# Engineering a nanobody against a bacterial DNA mismatch endonuclease

The target is a bacterial DNA mismatch endonuclease (patch repair protein).

Target sequence: MEPLETTPAVRARMSKQSSRDTQVELALRRALYAAGLRYRVHRRPVRGVRREADIVFVSARVAVFVDGCFWHGCPEHATWPKRNAEFWRTKIEGNRSRDLDTDTRLAEAGWLAVRVWEHESAEAAAERVRAVVELRRAAH

Starting nanobody, numbered sequentially rather than by an antibody scheme: EVQLVESGGGQVETGGSLRLSCQASGSTFIPLLMAWFRQRPGKEREFVATINYSGSDITYGSSVKGRFTISRDNAKSTVYLQMNSLKPEDTAVYYCYAVTSYGASWGQGTQVTVSS

Structure prediction before any mutation:
């Protein structure tokens, strides 16, 4: 197998995806707050699930994750880098499987995972999160 | 985006039963939560029931509790609503609603009419 090489753009993208409080996260939080929603940030909603959610609505049991389009395989924006395409396909598919496992395990604990793509507008994402939070409140 | 197709609606006498189905398709993401809502004539859409992916967390609206049962078959990507002891007040368009991690969708609705 040939050694893996990454371009400066890929390296920069990967570095940005590991950061907390990204521009997307902050814009989403502001929109949620403006909509009258109150939440906690950067919490693990369930002790047995080793995954920190970016935004947590405790009473509604909703955990929000902001996902990078490349790293989490966004249908609209994820592209397979031509260099080492099989490696990247396997990596991204593994991330999708881990996301599904996290979401399912949260569901077993009574939580609902909501994932927001980095490309979504803060207003559209906040409306979608608000709708889910309200559904959970109506159900309980 | 998840596509939802409801079926099983129709007309039934008071005290009768119907089973609604809603099949989800067209998405790489699994419906983590599925729900039924209904809209009675002249009223706003109202919550009927929800079920999480494993079936371990089920909730009913107060007006249907004890009479309706929600269930799901994940192998078929289908949610069901068994409606027993139907009343004229249950006459409505019933909507399926599905939430994946990345979005939510409504079905087109199926009419249920309960005659006196």
């Amino acid at each position: 197998m040939e050694p893996l090489e990454t371009t400066p753009a890929v390296r920069a993208r990967m570095s940005k995806q590991s950061s907390r409080d990204t521009q997307v996260e902050l814009a989403l939080r502001r929109a949620l707050y403006a909509a009258g929603l109150r939440y906690r940030v950067h919490r693990r909603p369930v002790r047995g699930v080793r995954r920190e959610a970016d935004i947590v609505f405790v009473s509604a049991r909703v955990a929000v994750f902001v996902d990078g389009c490349f790293w989490h395989g966004c249908p609209e924006h994820a592209t397979w880098p031509k260099r080492n395409a099989e490696f990247w396909r396997t990596k991204i598919e593994g991330n999708r499987s881990r996301d599904l496992d996290t979401d399912t395990r949260l569901a077993e604990a009574g939580w609902l995972a909501v994932r927001v793509w980095e490309h979504e507008s803060a207003e559209a994402a906040a409306e979608r999160v608000r709708a889910v939070v309200e559904l959970r409140r109506a159900a309980h | 985006e998840v596509q939802l197709v409801e079926s099983g609606g129709g007309q039934v006498e008071t005290g009768g039963s119907l089973r609604l189905s809603c099949q989800a398709s067209g998405s790489t993401f699994i419906p983590l939560l599925m729900a039924w809502f209904r809209q009675r004539p002249g009223k706003e859409r109202e919550f009927v029931a929800t079920i999480n992916y494993s079936g371990s967390d089920i909730t009913y609206g107060s007006s249907v509790k004890g009479r309706f049962t929600i269930s799901r078959d994940n192998a078929k990507s289908t949610v069901y609503l068994q409606m027993n002891s139907l009343k004229p007040e249950d006459t409505a368009v019933y909507y399926c609603y599905a939430v994946t991690s990345y979005g939510a969708s409504w079905g087109q609705g199926t009419q249920v009419t309960v005659s006196s």

All structures and binding effects described here are computed predictions, not measurements.

## 1. Leu33Arg and Thr59Val

Binder Leu33, in CDR1, rests against target Leu112 and Leu135, while Thr59, in CDR2, hydrogen-bonds to the backbone of target Ala139. The two mutations are predicted to compromise affinity severely, so the starting design remains the current lead. No reliable complex emerges. A charge between leucines and the loss of a hydroxyl could each be costly.

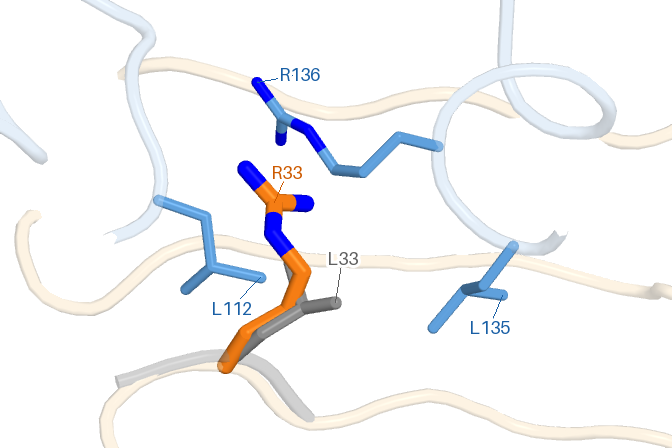
Leu33Arg overlaid on the earlier pose near target Leu112, Leu135 and Arg136, with the old side chain gray, the new one orange and target residues blue. Here and below, any dashes link polar atoms that lie close in one sampled model; the text counts only contacts that most of the models share.

## 2. Val99Gly, Tyr102Lys and Gly103Glu

In CDR3, Tyr102 hydrogen-bonds to target Asp67, lies against Arg115 and Trp117, and bonds through its backbone to Arg128. Val99 grazes target Leu112, Val132 and Leu135, and Gly103 grazes Arg128. Our model suggests that these mutations greatly hinder recognition, and they are dropped. The mutant cannot be placed with confidence. Losing the aromatic ring is a plausible cause, though not an isolated one.

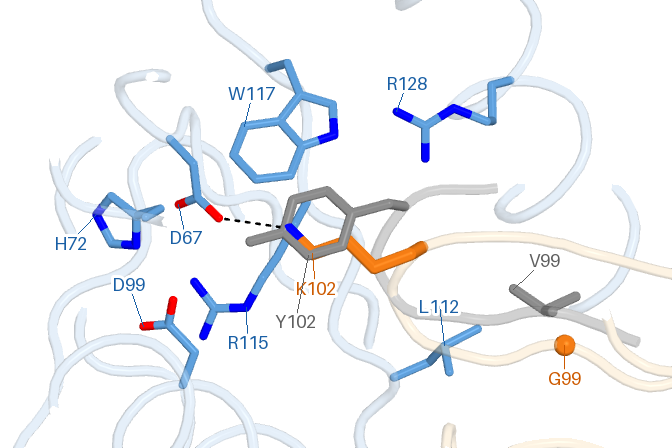
Tyr102Lys and Val99Gly with target Asp67, Leu112, Arg115 and Trp117.

## 3. Ile30Val, Ser101Gln and Gly103Ser

Ile30, in CDR1, contacts target Leu100. In CDR3, Ser101 hydrogen-bonds to target Asp103 and both touches Arg115 and pairs with its backbone, while Gly103 skims Arg128. This set is predicted to outperform the current lead and replaces it. Val30 still meets Leu100, Gln101 keeps both hydrogen bonds but loses the packing against Arg115, and Ser103 remains peripheral. These similar contacts do not explain the gain.

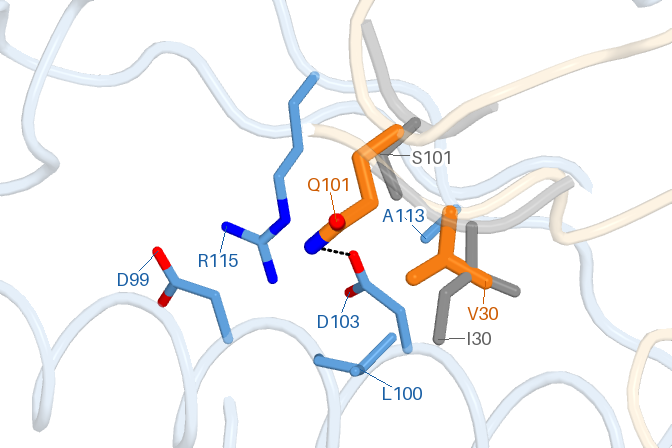
Ser101Gln and Ile30Val with target Leu100, Asp103 and Arg115.

## 4. Val99Leu

Binder Val99 now nestles against target Leu112 and Val132. The leucine mutant is predicted to bind far more weakly than the current lead and is discarded. Its placement is uncertain. Since both residues are hydrophobic, the likely problem is fit: leucine is longer and branches farther from the backbone.

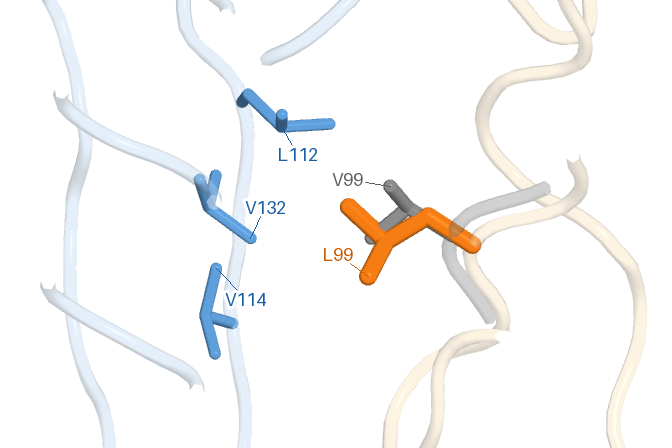
Val99Leu with target Leu112, Val114 and Val132.

## 5. Phe29Arg, Leu32Ile and Thr50Ile

In CDR1, Phe29 lies against target Pro75 and Trp117, and Leu32 against Asp103. Thr50, in CDR2, just reaches target Ala139. The mutations are expected to reduce affinity sharply and are not kept. No dependable pose is found. Arginine may poorly replace a ring that meets proline and tryptophan, but either isoleucine could also contribute.

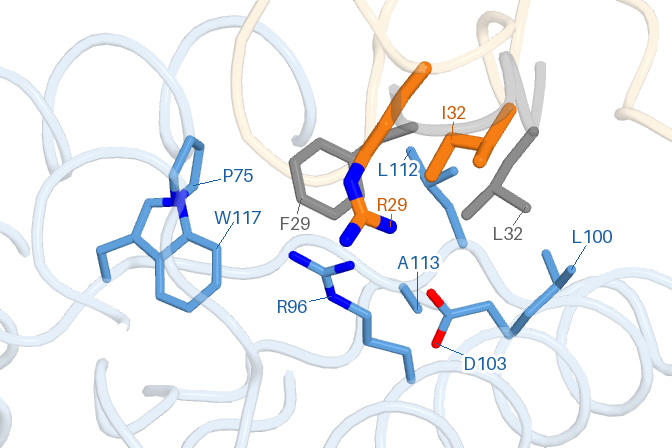
Leu32Ile and Phe29Arg with target Pro75, Asp103 and Trp117.

## 6. Leu33His

In the current lead, binder Leu33 contacts target Leu112. Our model suggests that histidine here strongly hinders recognition, so leucine stays. The complex is no longer well defined. A flat, polar imidazole probably suits this aliphatic surface poorly.

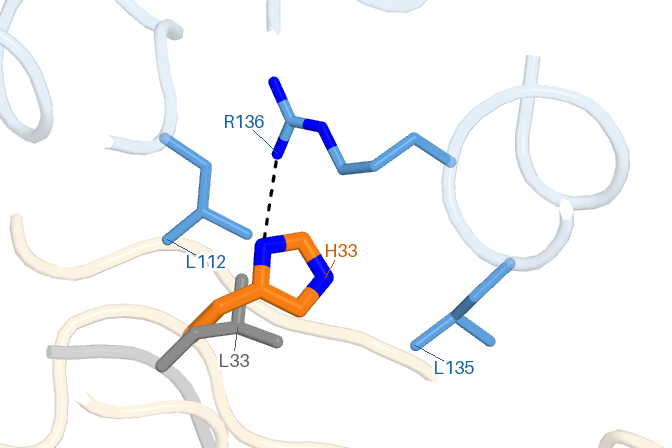
Leu33His with target Leu112, Leu135 and Arg136.

## 7. Thr50Ile and Ser103Gly

Binder Thr50 and Ser103 only brush target Ala139 and Arg128, respectively. The pair is predicted to underperform the current lead and is set aside. Ile50 reaches target Leu135, and Gly103 stays marginal. Binder Leu32 trades target Asp103 for Leu112, Tyr53 gains Ala107, and Thr59 bonds to the Ala139 backbone. However, binder Phe29 loses Pro75 and Trp117, which may outweigh those gains.

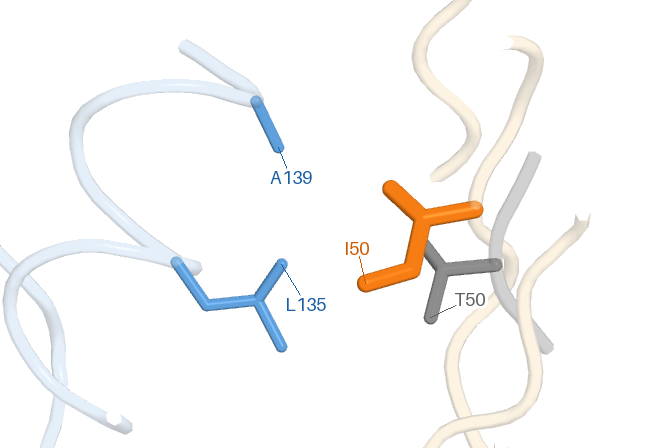
Thr50Ile with target Leu135 and Ala139.

## 8. Leu33Ala and Tyr102Asn

Binder Leu33 touches target Leu112, while Tyr102 engages Asp67, Arg115, Trp117 and Arg128. This mutant is predicted to bind much more weakly, leaving the current lead in place. It has no trustworthy pose. Both mutations shrink a side chain, probably removing packing surface at two sites at once.

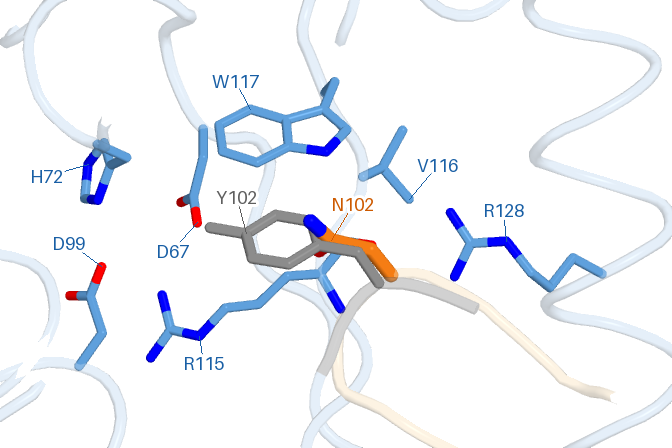
Tyr102Asn overlaid on the earlier pose near target Asp67, Arg115, Trp117 and Arg128.

## 9. Leu33Arg

Binder Leu33, the neighbor of target Leu112, now becomes arginine with no accompanying change. The mutation is predicted to compromise affinity severely and is rejected. Again no reliable complex forms. Arginine alone is thus enough, perhaps because it brings a long, charged group to a nonpolar patch near target Arg136.

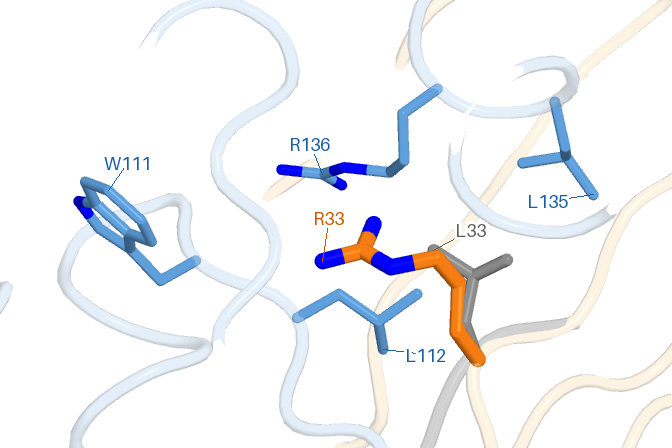
Leu33Arg overlaid on the earlier pose near target Leu112, Leu135 and Arg136.

## 10. Ala104Val

Ala104, in CDR3, makes glancing contact with target Arg128 and Val132. Our model suggests that valine enhances recognition, and this mutant becomes the current lead. Val104 sits against Arg128, and binder Leu32 regains target Leu112. The added methyl groups probably exploit the nonpolar stretch of the arginine side chain.

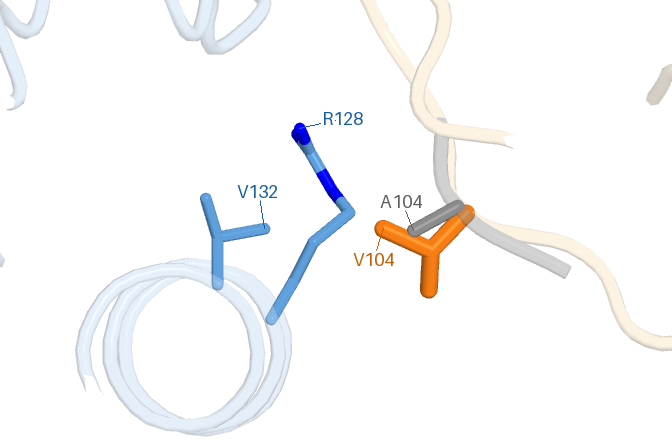
Ala104Val with target Arg128 and Val132.

## 11. Tyr53Ala

Tyr53, in CDR2, only lightly touches target Thr104. The alanine mutant is predicted to fall far behind the current lead and is not retained. Ala53 has no persistent target contact, and binder Asn52 loses its hydrogen bond to the target Ala107 backbone. The ring may help position the loop, mattering more than its own contact suggests.

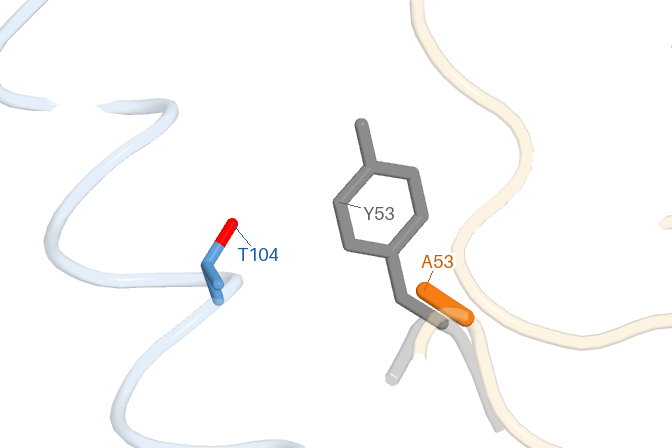
Tyr53Ala with target Thr104.

## 12. Phe29Trp, Tyr102Asp and Val104Ser

Binder Phe29 now meets target Pro75 and Arg96, Tyr102 holds its site around Asp67 and Trp117, and Val104 contacts Arg128. The mutant is predicted to bind far more weakly and is dropped. Its pose is unresolved. Aspartate could repel target Asp67, tryptophan could crowd its site, and serine offers less nonpolar surface; these effects cannot be separated.

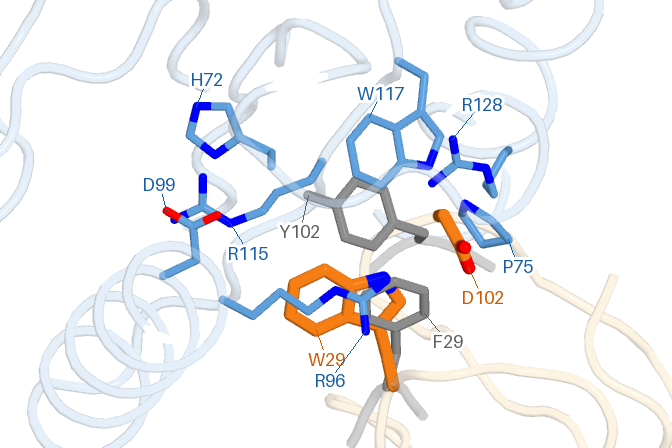
Tyr102Asp and Phe29Trp with target Pro75, Arg96, Arg115 and Trp117.

## 13. Phe29Ile and Tyr102Gln

Binder Phe29 lies against target Pro75 and Arg96, and Tyr102 against Asp67, Arg115 and Trp117. These mutations are expected to cut affinity drastically, so both aromatics stay. No credible complex results. Glutamine can hydrogen-bond and isoleucine is hydrophobic, but neither offers the flat face these sites may need.

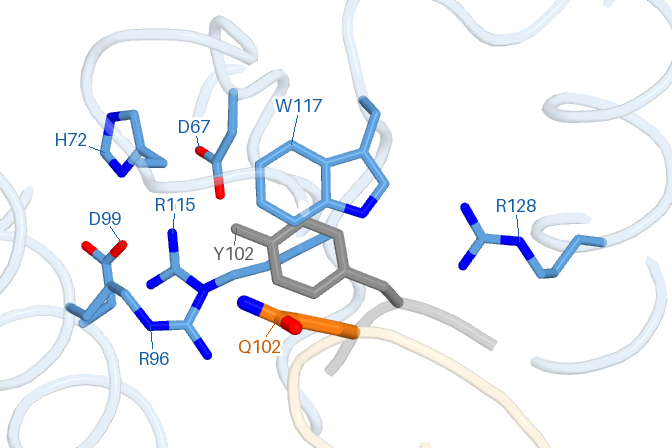
Tyr102Gln with target Asp67, Arg115 and Trp117.

## 14. Ser54Gly and Asp57Arg

In CDR2, Ser54 skims target Glu108. Asp57, originally salt-bridged to target Arg136, now only grazes it, Gly110 and His140. Our model suggests that the pair enhances recognition, and it joins the current lead. Gly54 makes no lasting contact, while Arg57 hydrogen-bonds to the target Glu108 backbone and lies along Ala109 and Gly110. Arginine plausibly suits the exposed carbonyls at this helix end, although glycine may also help by letting the loop adjust.

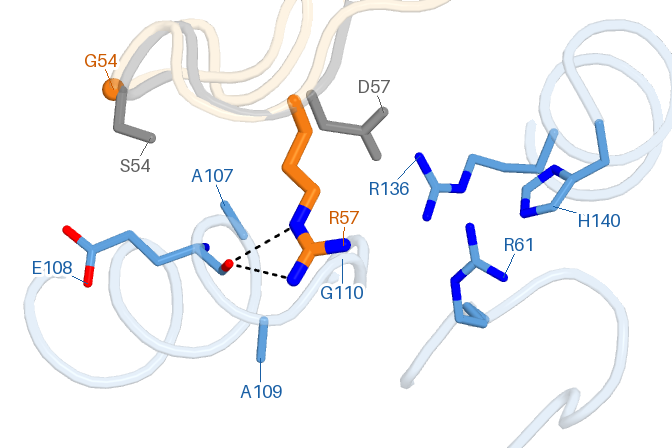
Asp57Arg and Ser54Gly with target Glu108, Ala109, Gly110 and Arg136.

## 15. Leu33Ile

Binder Leu33 contacts both target Leu112 and Leu135. The isoleucine mutant is predicted to trail the current lead badly, and leucine is retained. No convincing pose remains. Because even an isomer fares poorly, this site probably selects for shape as well as hydrophobicity.

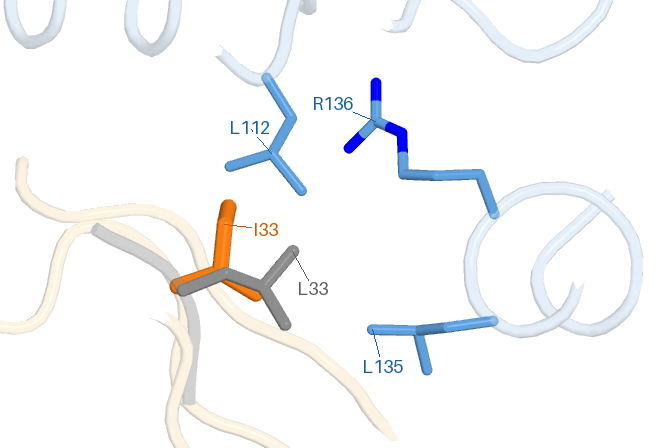
Leu33Ile with target Leu112, Leu135 and Arg136.

## The final design

The best design is mutant 14, carrying Ile30Val, Ser54Gly, Asp57Arg, Ser101Gln, Gly103Ser and Ala104Val. It is predicted to bind far better than the starting nanobody, with a confidently modelled interface.

Final sequence: EVQLVESGGGQVETGGSLRLSCQASGSTFVPLLMAWFRQRPGKEREFVATINYGGSRITYGSSVKGRFTISRDNAKSTVYLQMNSLKPEDTAVYYCYAVTQYSVSWGQGTQVTVSS

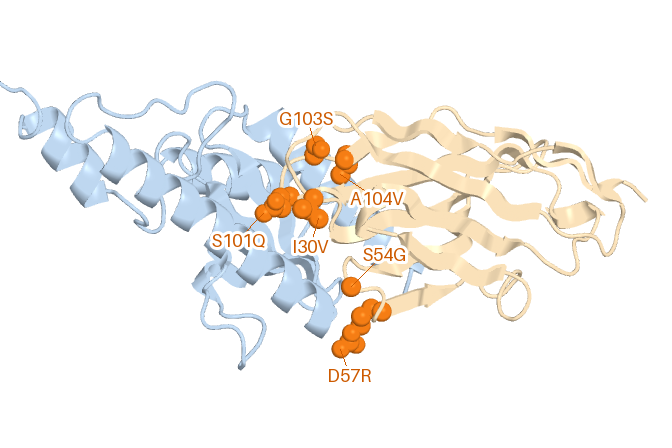
The final complex, with the target pale blue, the binder pale orange and side chains that differ from the start as orange spheres.

## What the predictions favor

The predictions favor a close hydrophobic fit to target Leu112, Val132 and Leu135. Binder Leu33 and Val99 provide it, with Leu32, Phe37 and Tyr97 contacting the same patch. Arginine, histidine or isoleucine at 33 and leucine at 99 are each strongly disfavored alone.

Aromatics are best kept at binder position 53, beside target Thr104, and probably at 29 and 102, which both meet target Trp117. Every replacement of Phe29 or Tyr102 fares badly, though always alongside other mutations.

Among polar contacts, the favored design bonds Tyr102 to target Asp67, Gln101 to Asp103 and the Arg115 backbone, and Asn52 to the Ala107 backbone. At positions with marginal contact, the predictions prefer valine at 104 against target Arg128 and, together with Gly54, arginine at 57 against the helix end at target Glu108. Above all, they argue against charging or reshaping the hydrophobic center, and against trimming a ring merely because its contact looks small.